# Antibody substitutions against a Kineosporia SMI1/KNR4 family protein

The target was an SMI1/KNR4 family protein from Kineosporia, possibly a single domain of it.

Target sequence: MSPTSSAEWQQFLTEFSARRPYAPEWGAQPPNQEWHGREPATEAELSAAEQRLGTDLPPDLRNFLACSNGWQNLDELYGLHSAAELRWVNDPQHDLLDVWSSFEEIIEVISGCLIVLDDGSGVYGLLRPNEQPKPNQQAYSWAAGDGEDPVPYPSFSAMVTALAEGAHQPAGSGRPSS

Starting antibody Fv, numbered sequentially along each chain: VH: QVQLQESGPGLVAPSQSLSITCTVSGFSLTSKAVNWVRQPPGKGLEWLGMITRRGKTAYNSALKSRLSISKDNSKSQVFLKMNSLHTDDTARYYCARLESYHFDYWGQGTTVTVSS VL: DIVLTQSPASLSASVGETVTITCRASGNIYLHLAWYQQKQGKSPQLLVYYASNLADGVPSRFSGSGSGTQYSLKINSLQPDDFGSYYCQHSNGRRTTFGGGTKLEIK

Computed backbone of the complex, before any changes:
């Protein structure tokens, strides 16, 4: 099942890293680094994010950030936000509501979500931290740049597990070279 | 190697229907969306519509009553159908692969002339 | 529906010159803008995506910039191979629109 505790996250992310090359976005890194995640978020950073957002973070997201404060390795989890990067879909510096305003069904789905993943290439991870309008639809992965509808998941950790298994990258297809 | 190739009728009479096939290779239609774009002689590009990897379609609002896009994933083919042709529909017709809000690969295009 | 207004419609320039083509959107498109080059008789080819990222194989003398409703493509030190037509494009993933095009001709 999907990781929720800090120990489960640590094991999951270590095993995920071991199956992939180390390819950080931000310049040269030691080539033999075994841990592909970032430094853990401190309790102060997590609390500051909750105060800024006006909501408690769900435990699985909070525990993920306590293991890795975002994800910047160029793999299937690339673009998972740090605590400081979390923001609401209706943040005026994000275009999801403005860009998709003519698509009422999509607006209904994404309203009330935090953006928890943005890969810069049109894939978003979304999370409702508050009471859900439907059970088992707390999170979404959304290949918006490919014209797709959001795909629901029961939790942040379920969404991340699906992404790690290639939910938006078909079998036999590698990332385009860039 | 990613490739898209359009195949169409060349010459069609007004009021008839147009059918164009886009055959793709080097990727699966279950992984990427395909868009249709046309270009009248000496004019700019006009988006016609698209089909997503999961089969959802969208169309140019001005043309949607005349357009239908479908695909056959197993044959790696995307189909464009346009009804009730006018001479203004004379154009080069392209299919293109959607990648993250832009078109990274285009077919060579096929010219369709609508004339009596 | 977003409308893209491209300027100028045509442009004459000499090899070695620097030119700038602009694209204005009718509303904020949040960097979801691409540029394509189309040489006479050929298909369009991607130059720039997400406003400023060069596509693979595109020379660094091309650059894209902009934000909000105002975007530009700059070509430094024009080469003979650069003459042709240029189009800006916006997509929200499902719907797409193109600018009217700019024809870049040798002076």

All structures and outcomes here were computed predictions, and none was tested experimentally.

## Step 1: light-chain G to N at position 93

The starting design served as the template, the best design so far. Its light-chain G93, in CDR-L3, made a backbone-to-backbone hydrogen bond with target G147. Substituting N gave what was likely a far poorer binder, and the template stayed.

The variant could not be placed reliably on the target. Such a close backbone approach may have left no room for a side chain.

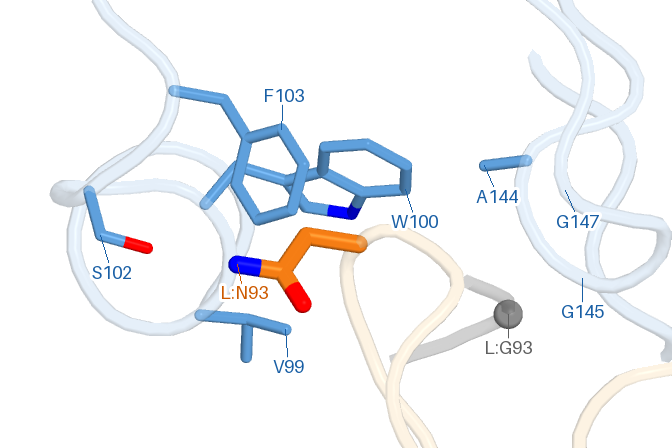
Light-chain G to N at position 93, overlaid on the template pose near target W100, F103 and G147, with the old side chain gray, the new one orange and target residues blue. Each close-up shows one of several predicted models, with close polar atoms joined by dashes; the text counts only contacts that most of the models share.

## Step 2: heavy-chain L to I at position 98

Heavy-chain L98, in CDR-H3, rested against target D146. With I there, the complex was predicted to form less readily, so L was retained.

No dependable binding mode emerged. Isoleucine matches leucine in size but branches nearer the backbone, which may have disturbed the loop.

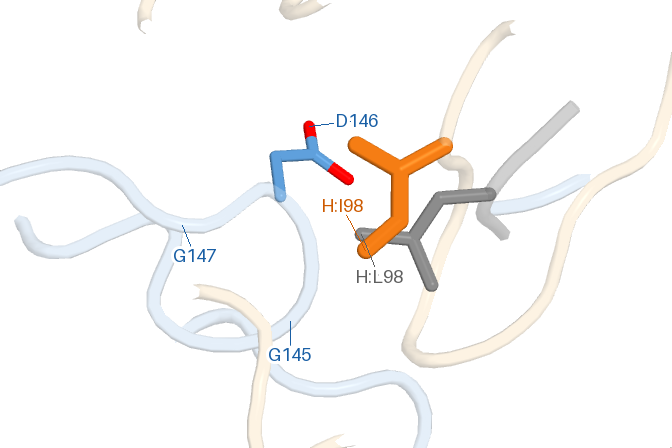
Heavy-chain L to I at position 98, beside target G145, D146 and G147.

## Step 3: heavy-chain E to I at position 99, light-chain R to Y at position 95

Heavy-chain E99 sat near the like charge of target D146, while light-chain R95, in CDR-L3, leaned on target F103. The modelled interface with I and Y in their places was worse than the template's, and neither was kept.

The pose became uncertain. Removing a repulsion and offering F103 an aromatic partner both made chemical sense, and the contacts did not reveal which substitution cost the pair.

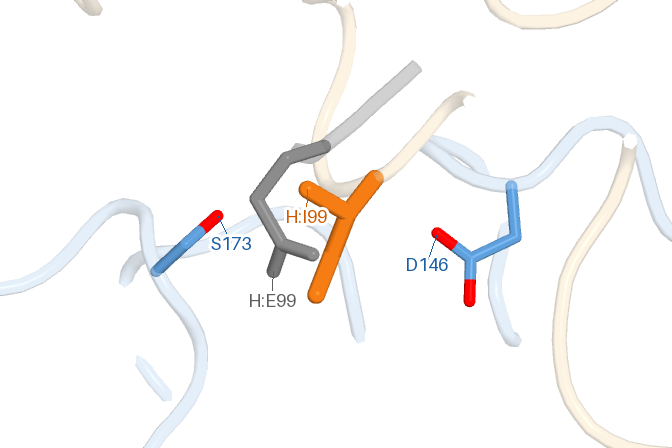
Heavy-chain E to I at position 99, near target D146 and S173.

## Step 4: heavy-chain L to G at position 98, light-chain N to P at position 92

Heavy-chain L98 touched target D146, and light-chain N92, in CDR-L3, touched target V99. Changing them to G and P was predicted to leave the antibody much less able to bind, and the pair was dropped.

The variant found no convincing placement. Glycine removed a packing side chain and proline constrained the backbone next to light-chain G93, so either could have upset its loop.

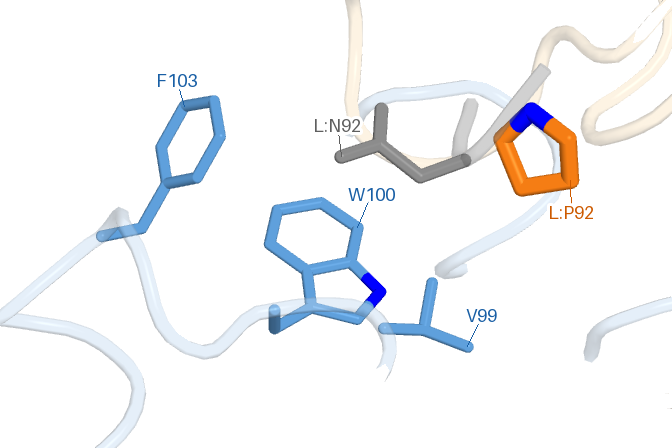
Light-chain N to P at position 92, overlaid on the template pose near target V99, W100 and F103.

## Step 5: heavy-chain K to H at position 56, light-chain H to Y at position 32

Heavy-chain K56, in CDR-H2, formed a salt bridge with target D149, and light-chain H32, in CDR-L1, hydrogen-bonded to target D95. For the variant with H and Y respectively, computed binding showed a large loss, leaving the template unchanged.

Its position on the target was unresolved. Histidine, shorter than lysine and mostly neutral, probably could not maintain the salt bridge, though the bulkier tyrosine may also have been responsible.

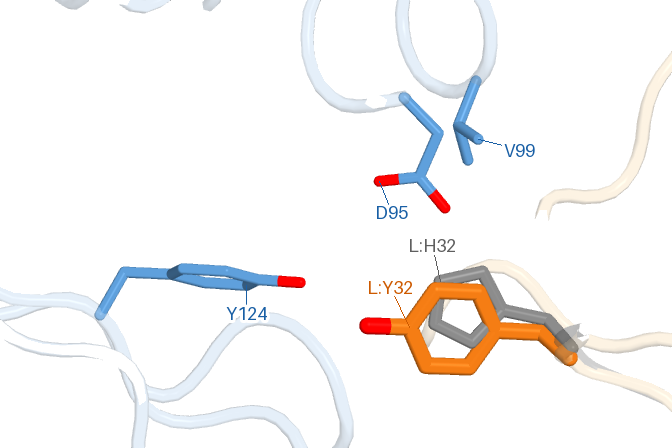
Light-chain H to Y at position 32, overlaid on the template pose near target D95, V99 and Y124.

## Step 6: light-chain G to Q at position 93

Light-chain G93, whose backbone bonded to that of target G147, was replaced with Q. This was likely a much weaker binder than the template, and glycine stayed.

Again there was no trustworthy pose. A longer, more flexible amide fared like asparagine, suggesting that the difficulty lay in having a side chain at all.

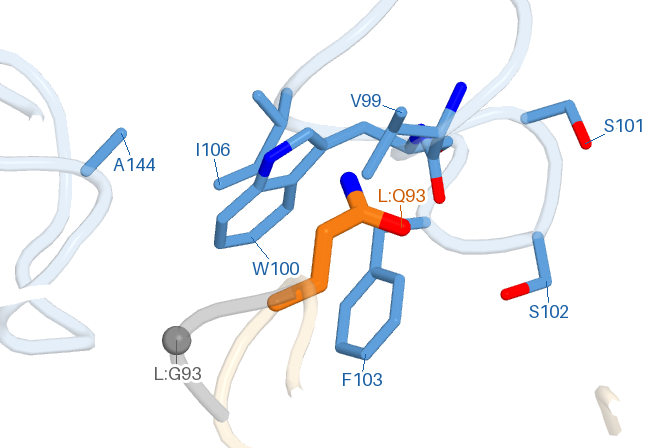
Light-chain G to Q at position 93, overlaid on the template pose near target W100, F103 and A144.

## Step 7: light-chain R to Q at position 94 and R to L at position 95

Light-chain R94 lay against target W100, F103 and G147, hydrogen-bonded to the G147 backbone and formed a salt bridge with D149. Light-chain R95 contacted target F103. With Q and L installed, the complex was expected to form more readily, and this became the template.

Light-chain Q94 kept the W100 and G147 interactions, lost F103, and traded the D149 salt bridge for a hydrogen bond. Light-chain L95 packed against target F103, and light-chain N92 picked up target W100. Neutral side chains may have suited this aromatic patch better than adjacent positive charges, although the substitutions were not tested separately.

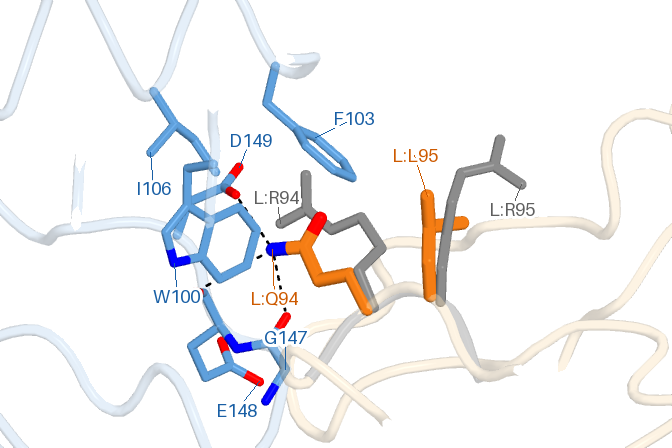
Light-chain R to Q at position 94 and R to L at position 95, with target W100, F103, G147 and D149.

## Step 8: heavy-chain H to R at position 102

Heavy-chain H102, in CDR-H3, had no persistent contact with the target. With R there, the predicted interface was worse, and the substitution was discarded.

The arginine made no steady contact either. Elsewhere, light-chain N92 gained a hydrogen bond to the target V99 backbone and light-chain Q94 reached target F103, while light-chain Y30 lost its packing against target D98. The effect was presumably indirect, and these shifts did not clearly explain it.

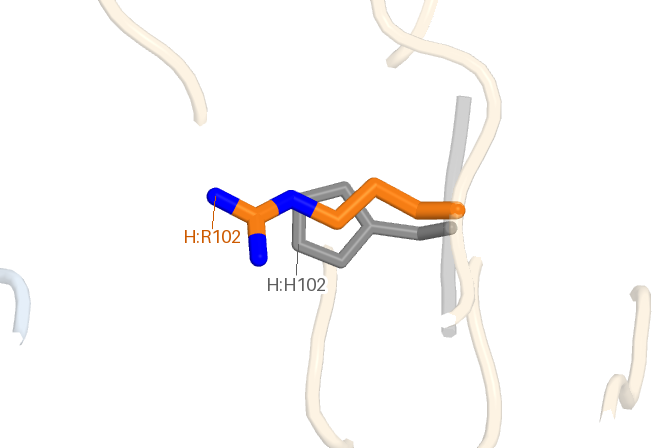
Heavy-chain H to R at position 102, with no target residue near enough to be drawn.

## Step 9: heavy-chain R to Y at position 54 and S to M at position 100

Heavy-chain R54, in CDR-H2, packed against target E148 and formed a salt bridge with it. Heavy-chain S100, in CDR-H3, touched target S121 and hydrogen-bonded to its backbone. The variant with Y and M was predicted to be far less able to bind, and both original residues stayed.

It had no well-defined pose. Tyrosine could not supply the charge, nor methionine the hydroxyl, and either loss might have mattered.

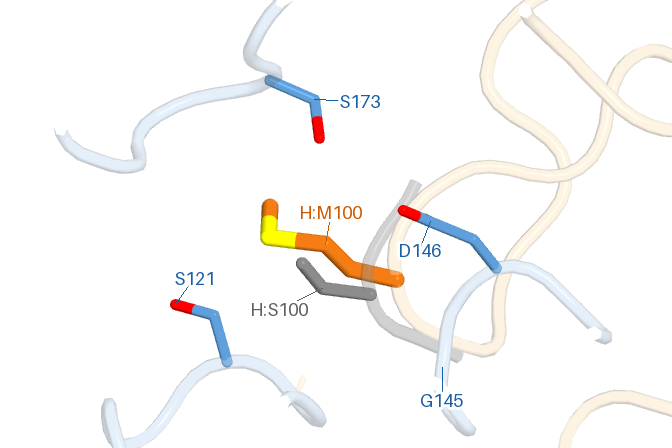
Heavy-chain S to M at position 100, near target S121, G145 and D146.

## Step 10: light-chain N to D at position 92 and L to E at position 95

Light-chain N92 and L95 contacted target W100 and F103 respectively. With D and E substituted, predicted binding fell sharply, and the template was retained.

Both acids lay against target F103, and the light-chain D92 backbone hydrogen-bonded to target W100. Light-chain Q94 lost W100. CDR-H2 gained contacts with target G147 and E148, although heavy-chain R53 stopped packing against E148. Placing carboxylates against an aromatic patch on an already acidic surface was probably too costly for the new contacts to repay.

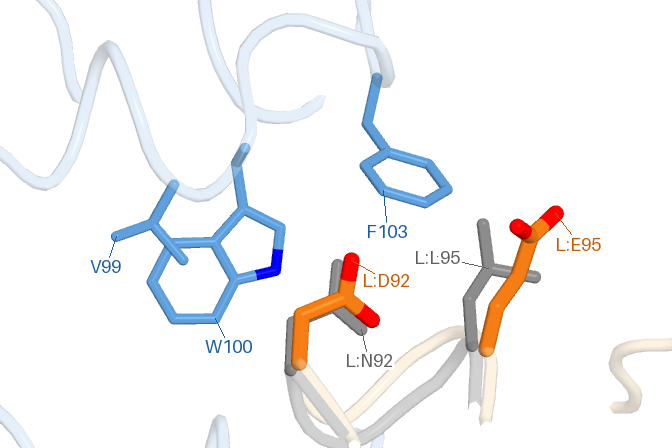
Light-chain N to D at position 92 and L to E at position 95, with target V99, W100 and F103.

## Step 11: heavy-chain T to M at position 30 and L to S at position 98

Heavy-chain T30, in CDR-H1, only grazed target P170, while heavy-chain L98 rested on target D146. Introducing M and S gave what was likely a far poorer binder, and neither was carried forward.

No reliable complex was obtained. Every replacement of L98 had accompanied a loss, suggesting that its shape mattered, though only isoleucine was tested alone.

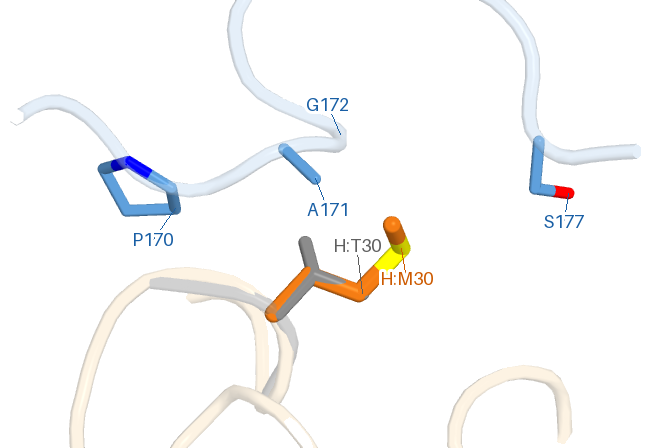
Heavy-chain T to M at position 30, overlaid on the template pose near target P170, A171 and G172.

## Step 12: heavy-chain T to N at position 52, light-chain H to L at position 32

Heavy-chain T52, in CDR-H2, touched target G147, and light-chain H32 by now lay against target H94. With N and L in their places, the modelled complex formed more readily, making this the template.

Heavy-chain N52 kept the G147 contact and added a hydrogen bond to its backbone, while light-chain L32 settled against target V99. Heavy-chain M50 also reached target G147, light-chain N92 bonded to the target V99 backbone, and light-chain Q94 regained target F103. Light-chain Y30 lost a contact with target H94. An amide facing exposed backbone and a leucine facing valine were both plausible sources of the gain.

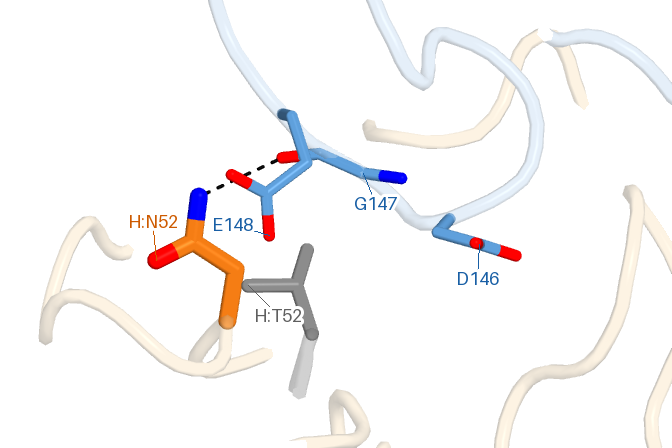
Heavy-chain T to N at position 52, beside target D146, G147 and E148.

## Step 13: light-chain G to L at position 93

In this template, light-chain G93 only brushed target A144 through G147. With L there, the computed interface was much worse, so glycine remained.

The variant could not be positioned with confidence. A hydrophobic residue had now fared like both amides, pointing to limited space or a backbone conformation that needed glycine.

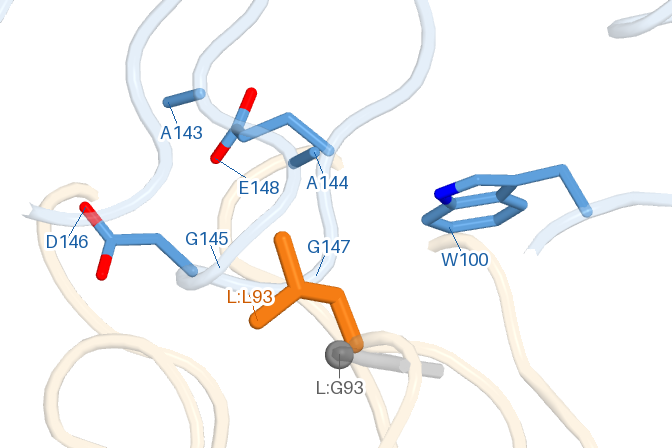
Light-chain G to L at position 93, overlaid on the template pose near target W100 and A144 through E148.

## Step 14: light-chain Y to F at position 50

Light-chain Y50, in CDR-L2, lay against target S121 and hydrogen-bonded to its backbone. The F variant was expected to be about as able to bind, and the template kept tyrosine.

Phenylalanine preserved the packing without the hydrogen bond, so the hydroxyl apparently contributed little.

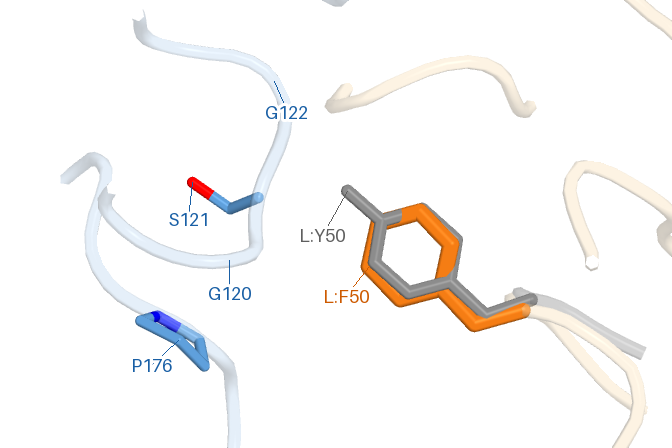
Light-chain Y to F at position 50, near target G120, S121 and G122.

## Step 15: light-chain Y to L at position 30

Light-chain Y30, in CDR-L1, contacted target D95, D98 and V99 and hydrogen-bonded to D98. With L substituted, predicted binding showed a gain, and the variant became the template.

Light-chain L30 gave up the aspartates and packed against target L96 and V99. Matching an aliphatic side chain to this hydrophobic helical surface probably outweighed the lost hydrogen bond.

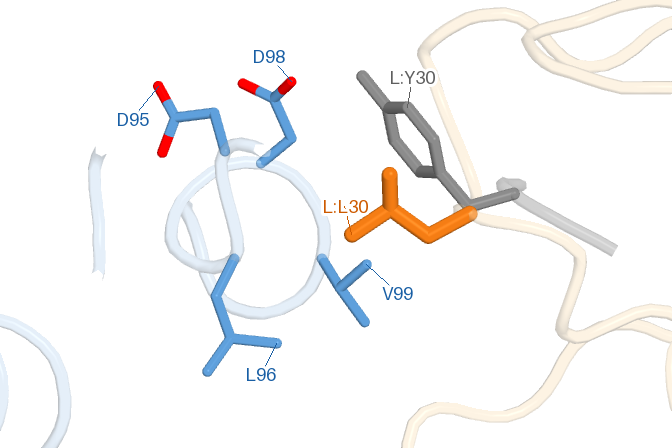
Light-chain Y to L at position 30, with target D95, L96, D98 and V99.

## What the predictions favored against this target

The best design came from step 15 and was predicted to bind far better than the start, with a confidently modelled interface. It carried heavy-chain N52 and light-chain L30, L32, Q94 and L95.

Final sequence: VH: QVQLQESGPGLVAPSQSLSITCTVSGFSLTSKAVNWVRQPPGKGLEWLGMINRRGKTAYNSALKSRLSISKDNSKSQVFLKMNSLHTDDTARYYCARLESYHFDYWGQGTTVTVSS VL: DIVLTQSPASLSASVGETVTITCRASGNILLLLAWYQQKQGKSPQLLVYYASNLADGVPSRFSGSGSGTQYSLKINSLQPDDFGSYYCQHSNGQLTTFGGGTKLEIK

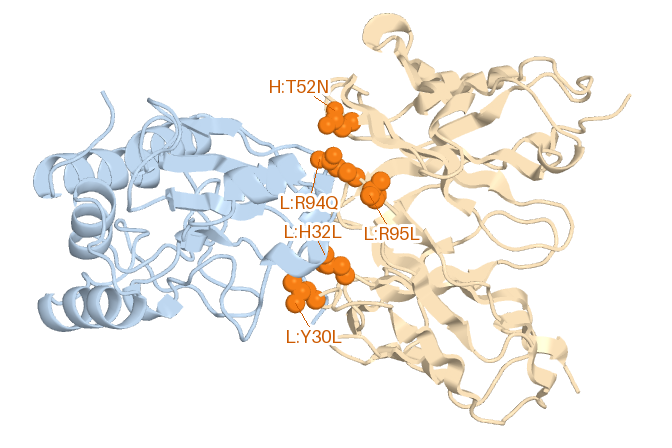
The final complex, with the target pale blue, the antibody pale orange and side chains that differ from the start as orange spheres.

The predictions favored leucines at light-chain positions 30, 32 and 95, facing target L96, V99 and F103. They also favored neutral amides at heavy-chain position 52 and light-chain positions 92 and 94, hydrogen-bonding to target backbone at G147, V99 and E148. Of the adopted substitutions, only L30 was tested alone.

The best design kept heavy-chain R53, R54 and K56 paired with target E148 and D149. It also kept heavy-chain L98 against target D146, the small heavy-chain S100 bonded to target S121 and G145, and heavy-chain Y101 against target W100, G122, A144 and G145. Light-chain position 50 accepted either Y or F.

The clearest thing to avoid was replacing light-chain G93. The predictions also disfavored replacing heavy-chain L98, putting arginine at heavy-chain position 102, and placing a pair of acids beside target W100 and F103. Removing the CDR-H2 positive charges looked risky too, though that evidence came only from paired substitutions.